The surface we set out to cover was made mostly of loops. It offered a group of arginines and a lysine, a couple of acidic side chains, a glycine-rich stretch, and small nonpolar patches of proline, leucine, isoleucine and aromatic rings. It belonged to a KANL3/Tex30 alpha/beta hydrolase-like domain-containing protein from unclassified Chloroflexota.

Here was the target: MKRAAVLAPGYGGTAEQPILRALASQLEPFEIASRAITFRTRGIRPSKDYVSEIEDMRTTRDALRGKGYERIALVGRSFGGRIAAFLAEREPPDALVILGHPIAPPKRPRPRDESALAAMVCPTLVVQGDRDELGPFAVLERIAAKNPRIDLVRIAGAGHDFGAREPEAVGGAARWLDSVLR

And here was our starting minibinder, 92 residues long: MPAFLDPSRSLDEQRRGARAELDDARRRVERAGLSPALERELLELLDAARDAVDDTENADLLLRVYEVEGPDSIAGIFRRVDDVLARQARAA

The predicted pose of the binder on its target:
Amino acid sequence: MKRAAVLAPGYGGTAEQPILRALASQLEPFEIASRAITFRTRGIRPSKDYVSEIEDMRTTRDALRGKGYERIALVGRSFGGRIAAFLAEREPPDALVILGHPIAPPKRPRPRDESALAAMVCPTLVVQGDRDELGPFAVLERIAAKNPRIDLVRIAGAGHDFGAREPEAVGGAARWLDSVLR
Amino acid sequence: MPAFLDPSRSLDEQRRGARAELDDARRRVERAGLSPALERELLELLDAARDAVDDTENADLLLRVYEVEGPDSIAGIFRRVDDVLARQARAA
């Protein structure tokens, strides 16, 4: 069975963002192909309603389908996780992974992002530092408590940048994907 | 270059400084007595800048978002806000 993951970077990042390369490297032993993207709007600001960013992920997913991949995950780092969830809500993938969800920055509620996670019907992993100021762990806990499709993993002591705990976050995500995409 | 964008500081510290500047600009826009349409325009620009700050995940990218020229950069948005507020103050 051919399995693949589309990897979306954080805002301003590229397909070469180190955390995406690390995940791709960890997916390789599981024979899960990876395709990292660079959003067409990199370095400026996201398109209205994220239309362009969602289309960038969709196009890459569709290219993988055309190559015969039967199981396709969407994976996003930070901003890329938001885009992956928006696509997954409307067009469910075989799995969704979010590496550090900026679900509720200080004084900036993101009810659209909360709604997308609450509505998720595919297996979903959120890997989150418990000191992440952009995505308070308690917000994600409340959402996951109401949606059994969401596995929420705490990275103790980590902020939005996982720092020294990045191998733990990436390795856990890779093993989870291998299990879920069987 | 604002002092809070010091590369020796953590990204979270730099974000907090940028958010504080955006909050201040928002308060100034809300207090300026602008027409409802113009106020909405500026607040939408400040919201877009805030989203860029909140979604940027490394210090080099945060500096780029602050320094990139153009109407969609944080620097360009602050320039637009400052220009509008200066015109309003002269009209008062």
């Amino acid at each position: 069975m051919k399995r693949a993951a589309v990897l979306a970077p954080g805002y301003g990042g590229t397909a070469e963002q180190p955390i995406l390369r690390a995940l791709a490297s960890q997916l390789e032993p599981f024979e899960i192909a990876s395709r990292a993207i660079t959003f067409r709007t990199r370095g400026i600001r996201p398109s209205k309603d994220y239309v362009s960013e969602i289309e960038d992920m969709r196009t890459t997913r569709d290219a993988l389908r055309g190559k015969g991949y039967e199981r396709i995950a969407l994976v996003g780092r930070s901003f890329g996780g938001r885009i992956a969830a928006f696509l997954a809500e409307r067009e469910p993938p075989d799995a969704l992974v979010i590496l550090g969800h900026p679900i509720a920055p200080p004084k900036r509620p993101r009810p659209r992002d909360e709604s997308a996670l609450a509505a998720m019907v595919c297996p979903t992993l959120v890997v989150q530092g418990d000191r992440d100021e952009l995505g308070p762990f308690a917000v994600l806990e409340r959402i996951a408590a109401k949606n059994p499709r969401i596995d929420l993993v705490r990275i103790a002591g980590a902020g939005h940048d996982f720092g020294a705990r990045e191998p733990e976050a990436v390795g856990g995500a890779a093993r989870w994907l291998d299990s879920v995409l069987r | 270059m604002p002092a809070f964008l010091d590369p020796s500081r953590s990204l979270d510290e730099q974000r907090r400084g940028a958010r504080a500047e955006l909050d201040d600009a928002r308060r100034r826009v809300e207090r300026a007595g602008l027409s409802p349409a113009l106020e909405r325009e500026l607040l939408e620009l400040l919201d877009a800048a805030r989203d860029a700050v909140d979604d940027t995940e490394n210090a080099d990218l945060l500096l780029r978002v602050y320094e990139v020229e153009g109407p969609d950069s944080i620097a360009g948005i602050f320039r637009r806000v400052d220009d509008v507020l200066a015109r309003q103050a002269r009209a008062a």

Every structure and binding effect I describe was computed, and none was measured. A script chose the mutations, making each mutant from the best design so far, which I will call the template.

## Mutant 1: D51E/D55A

Predicted affinity after D51E/D55A stood below the template's. In the binder's second helix, Asp51 had formed salt bridges with target Arg108 and Arg110, while Asp55 had paired with target Arg82 and Arg110 and rested against Tyr11 and Phe79. The mutant could not be placed reliably. Removing a charge among those arginines seemed a likely cost, but the longer glutamate could also have contributed.

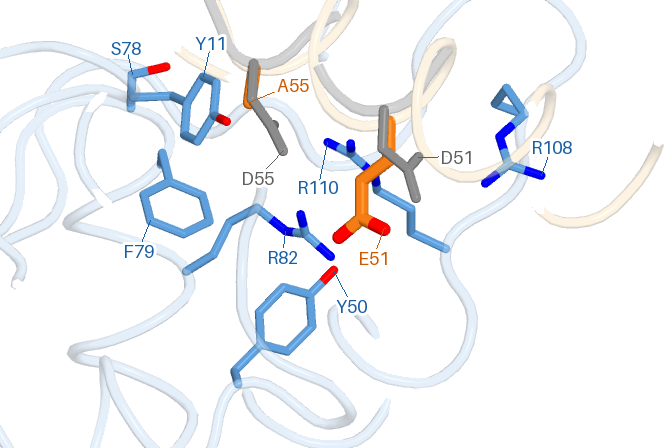
D51E/D55A laid onto the template's pose near target Arg82, Arg108 and Arg110, with old side chains gray, new ones orange and target residues blue. Throughout, dashed lines are the polar contacts of just the one model drawn; the text goes by what most predictions agree on, which may be fewer bonds.

## Mutant 2: D51N

When we made D51N, predicted binding went down. Asparagine kept roughly the shape of the binder's aspartate but lacked the charge that had paired with target Arg108 and Arg110. There was no trustworthy pose to inspect, so I could only infer that the charge mattered.

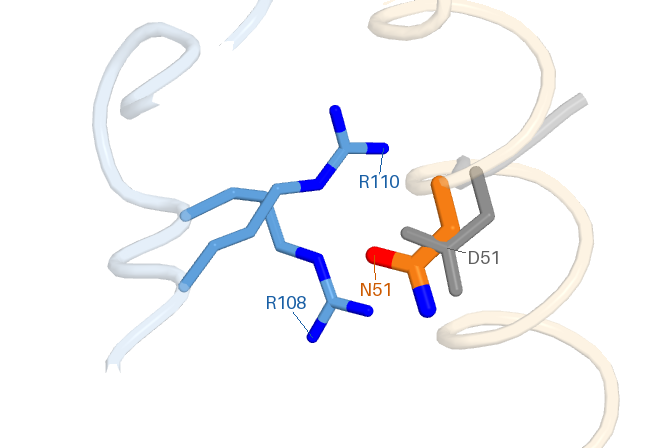
D51N superimposed on the template's pose, beside target Arg108 and Arg110.

## Mutant 3: A48L/R50V

The A48L/R50V mutant was one to drop, predicted to bind worse. In the second helix, binder Ala48 had only grazed target Arg45, whereas Arg50 had hydrogen-bonded to the backbone of target Pro106 and leaned on Arg108. Valine's side chain could not supply that bond, though with paired mutations and an uncertain pose, the cause stayed open.

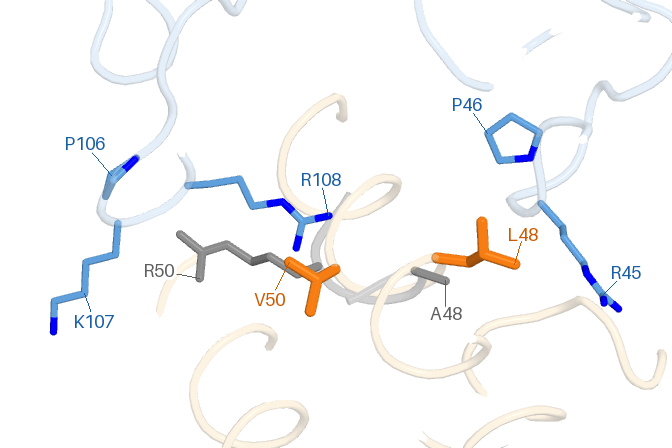
A48L/R50V with target Arg45, Pro106 and Arg108.

## Mutant 4: E57L/L61R

Our model estimated that E57L/L61R diminished binding. Glu57, in a binder loop, had hydrogen-bonded to target Gln17 and the Gly10 backbone and formed a salt bridge with Arg77. Binder Leu61, in the third helix, had lain against target Gly12. No dependable pose emerged; either a greasy group in the polar site or a charge against the glycine might have been responsible.

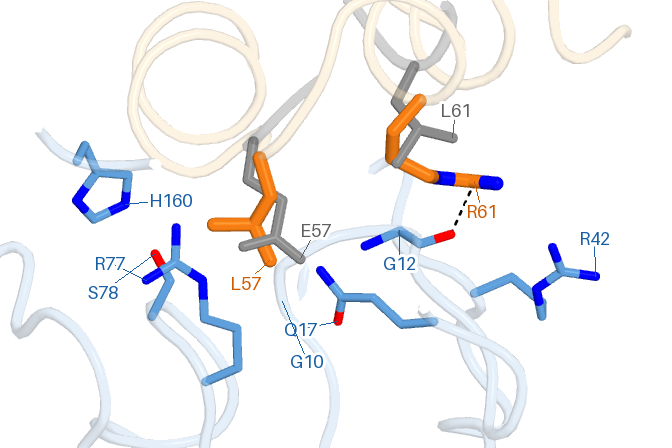
E57L/L61R near target Gly10, Gly12, Gln17 and Arg77.

## Mutant 5: D55M

With D55M, computed affinity fell below that of the template. Methionine might have suited target Tyr11 and Phe79, but it could not replace the aspartate's salt bridges to target Arg82 and Arg110. Although its placement was unresolved, the result suggested that nonpolar contact was not enough here.

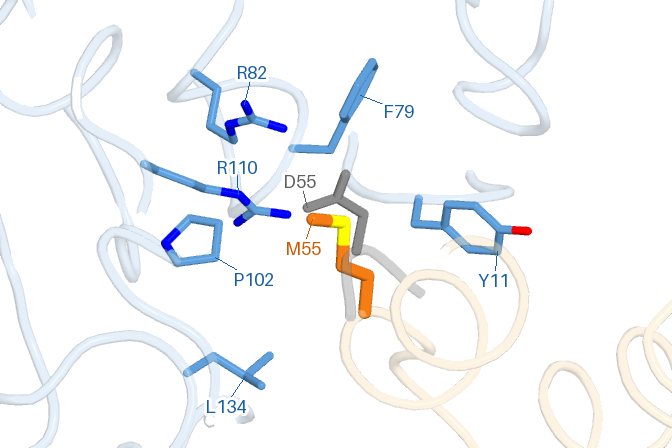
D55M among target Tyr11, Phe79, Arg82 and Arg110.

## Mutant 6: D12K/T56F

Putting D12K/T56F into the binder lowered its expected binding. Binder Asp12, in the first helix, had sat near the like charge of target Glu133, so lysine looked reasonable on paper. Binder Thr56, in the loop, had just brushed target Tyr11. Perhaps phenylalanine was too bulky, but I had no reliable structure and could not separate the mutations.

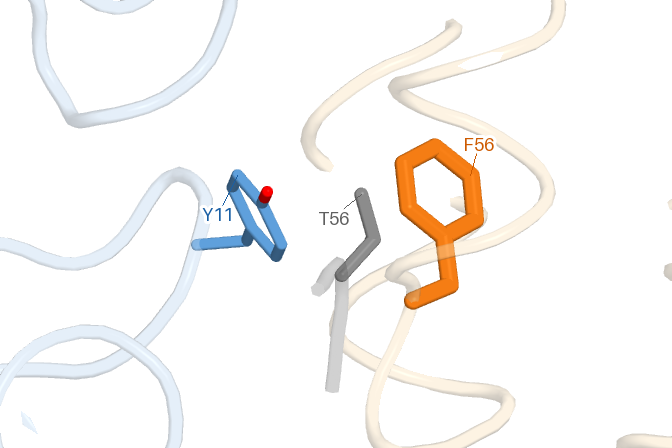
The T56F mutation beside target Tyr11.

## Mutant 7: R64V

R64V was a mutant to discard, with weaker predicted binding. Arg64, in the binder's third helix, had been close to target Arg42, and you might have expected removing that repulsion to help. The old contacts did not explain the loss, and the new ones could not be established. The starting design remained our template.

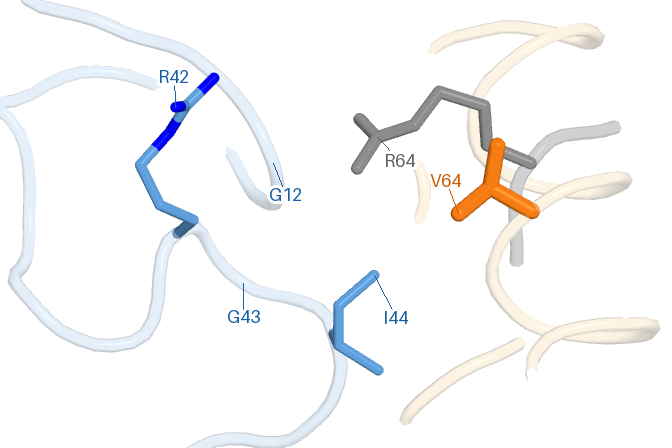
R64V near target Arg42, Gly43 and Ile44.

## Mutant 8: E57S

By our model's estimate, E57S boosted binding. Serine gave up the glutamate's salt bridge to target Arg77 and its contacts with Gly10. It still hydrogen-bonded to target Gln17 and touched Arg77, now with a backbone hydrogen bond as well. Elsewhere, binder Leu11 reached target Asp161, binder Asp55 gained a backbone hydrogen bond with target Ser78, and binder Leu61 met target Gly13. The smaller residue may have let the binder settle closer. We carried E57S forward.

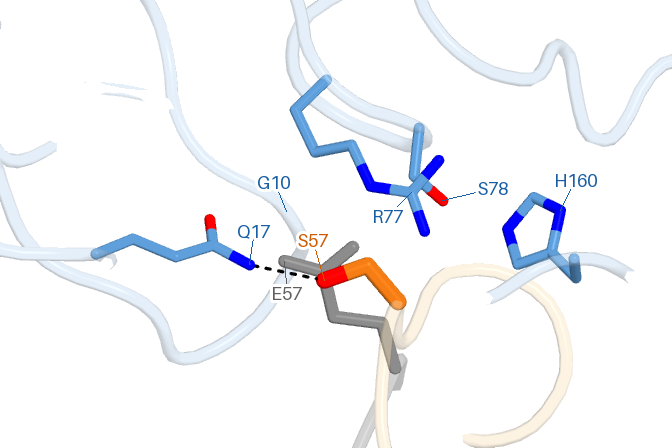
E57S with target Gly10, Gln17, Arg77 and Ser78.

## Mutant 9: L11Y

Modelled affinity after L11Y stood far above the template's. In the binder's first helix, leucine had contacted target Asp161; tyrosine lay against both His160 and Asp161. A broad ring with a polar tip plausibly suited that polar patch better. Binder Arg15 also gained a salt bridge to target Glu133, while binder Asp12 stopped pressing against that same acid. L11Y joined the template.

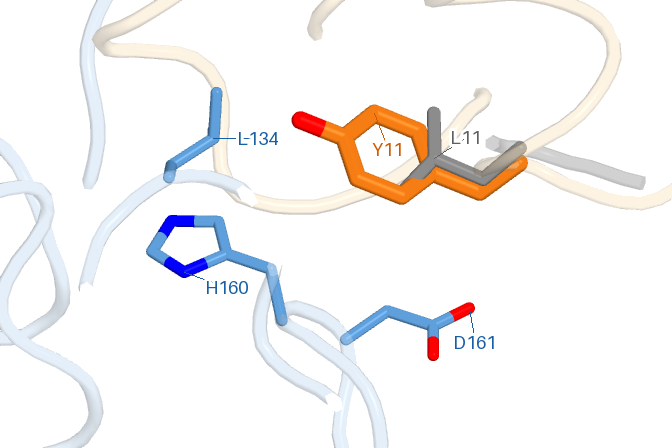
L11Y beside target Leu134, His160 and Asp161.

## Mutant 10: R19W/D54N

When we introduced R19W/D54N, predicted binding went up. Binder Arg19, in the first helix, had touched target Pro106 and hydrogen-bonded to its backbone. Tryptophan lost that bond but covered both Pro106 and Leu134, a natural nonpolar seat for a large ring. Binder Asn54 kept the aspartate's contacts with target Pro105 and Leu134.

Binder Asp23 and Asp72 gained salt bridges to target Lys107 and Arg45, respectively. Against that, binder Asp51 lost its bridge to target Arg110, and binder Arg50 approached the like charge of Lys107. Neither mutation could take sole credit, and both went into the template.

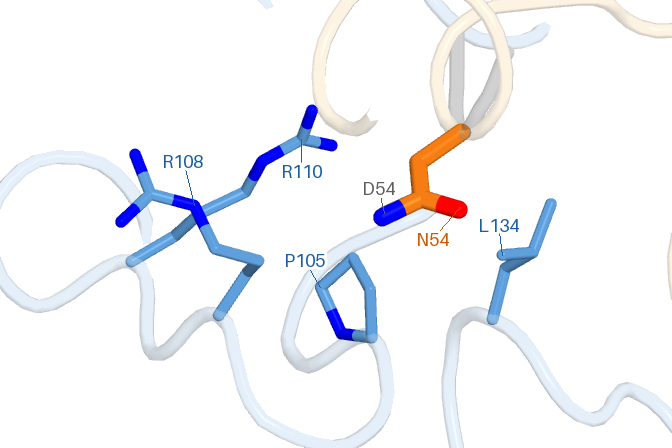
The D54N mutation near target Pro105 and Leu134.

## Mutant 11: S57K

The S57K mutant had to go, since it was predicted to bind far worse. Binder Ser57 had fitted against target Gln17 and Arg77, and with lysine no convincing pose was found. A long, positive side chain probably crowded this site and repelled the arginine.

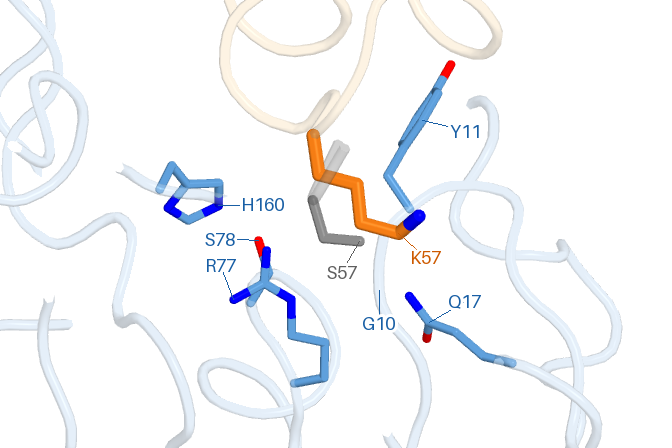
S57K with target Gln17, Arg77 and His160.

## Mutant 12: A52I/T56I

Our model estimated that A52I/T56I left binding about unchanged. Binder position 52, in the second helix, traded target Ile44 for Tyr11, Arg45 and Pro46. Position 56 exchanged a backbone hydrogen bond with target His160 for contact with target Tyr11. Among other shifts, binder Asp72 swapped its salt bridge to target Arg45 for a backbone hydrogen bond. Gains and losses apparently cancelled, and we kept the template.

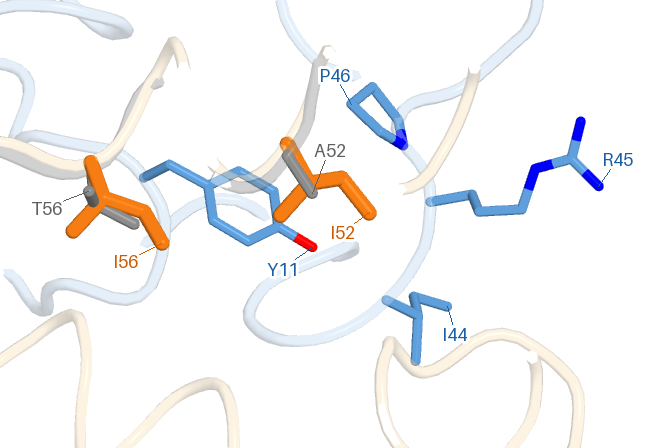
A52I/T56I near target Tyr11, Ile44, Arg45 and Pro46.

## Mutant 13: D51K

After D51K, predicted affinity lay far below the template's. Binder Asp51 had still been paired with target Arg108, and lysine would have faced it with a like charge. The pose was uncertain, but the pattern fitted an electrostatic explanation: neutralizing this position had hurt, and reversing it hurt badly.

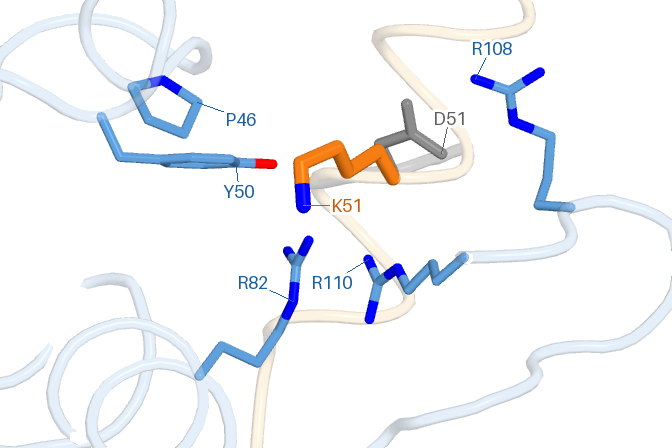
D51K laid onto the template's pose near target Arg82, Arg108 and Arg110.

## Mutant 14: L45Y

When we made L45Y, computed binding more or less stayed put. Leu45, in the binder's second helix, had scarcely reached target Arg45, and tyrosine made fuller contact. That extra touch, seemingly at the rim of the interface, bought nothing clear, so leucine stayed.

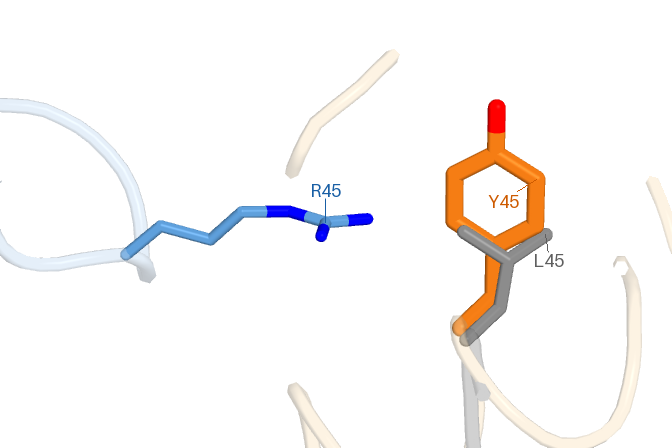
Binder mutation L45Y beside target Arg45.

## Mutant 15: W19F/D55L

W19F/D55L was one to reject, with far weaker modelled binding. Binder Phe19 made no lasting contact where tryptophan had covered target Pro106 and Leu134. Binder Leu55 lay against target Tyr11, Pro46 and Phe79, but lost the salt bridges to Arg82 and Arg110 and a backbone hydrogen bond with target Tyr11. The bridges from binder Asp23 and Asp47 to target Lys107 and Arg108 went too. Both mutations could have contributed.

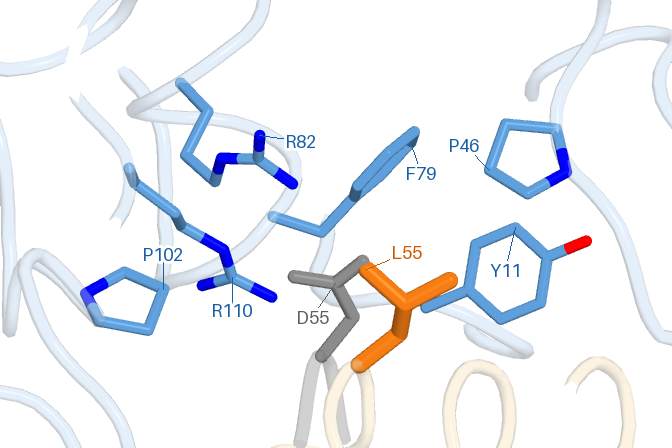
The D55L mutation among target Tyr11, Phe79, Arg82 and Arg110.

## Mutant 16: I74M

In our model's estimate, I74M made little difference to binding. Ile74, in the binder's fourth helix, had rested on target Ile44. Methionine hardly reached it, but binder Asp72 gained a hydrogen bond to that residue's backbone, perhaps in compensation. We retained isoleucine.

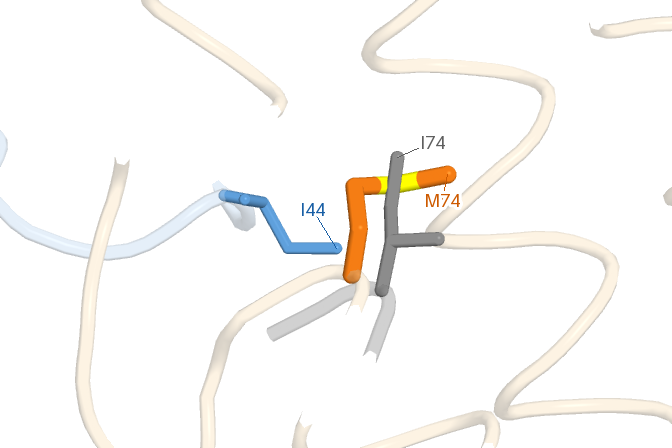
I74M beside target Ile44.

## What the target wanted

The best design carried L11Y/R19W/D54N/E57S. It was predicted to bind far better than the start, with a confidently modelled interface.

Its sequence was: MPAFLDPSRSYDEQRRGAWAELDDARRRVERAGLSPALERELLELLDAARDAVNDTSNADLLLRVYEVEGPDSIAGIFRRVDDVLARQARAA

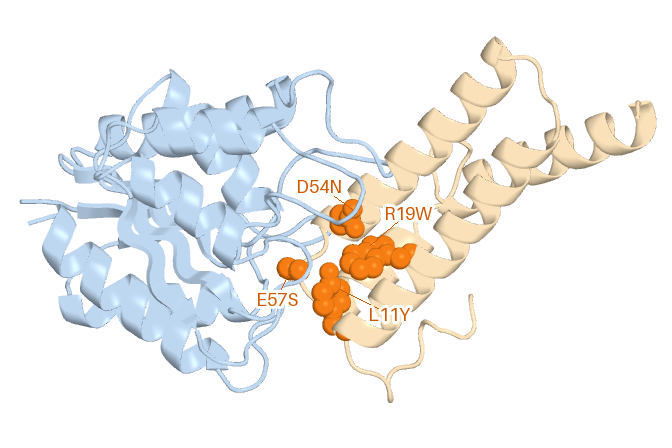
The whole final complex, with the target pale blue, the binder pale orange and the side chains changed by L11Y/R19W/D54N/E57S as orange spheres.

So what did the predictions favor? Facing the target's arginines, they favored aspartates at binder positions 51 and 55, the former paired with Arg108 and the latter with Arg82 and Arg110. On the binder's first helix they favored large aromatics: tyrosine at 11 against target His160 and Asp161, and tryptophan at 19 over target Pro106 and Leu134, though tryptophan's gain came jointly with asparagine at 54. At binder position 57, beside target Gln17 and Arg77, they preferred a small, polar serine.

The predictions argued against removing or reversing those aspartates' charges, putting lysine at 57, or replacing binder Arg64 with valine, despite its like-charged neighbor. Extra bulk near target Ile44 and Arg45 brought no clear benefit. The favored binder offered acids to the arginine cluster, laid rings on the nearby loops, and stayed small beside target Arg77.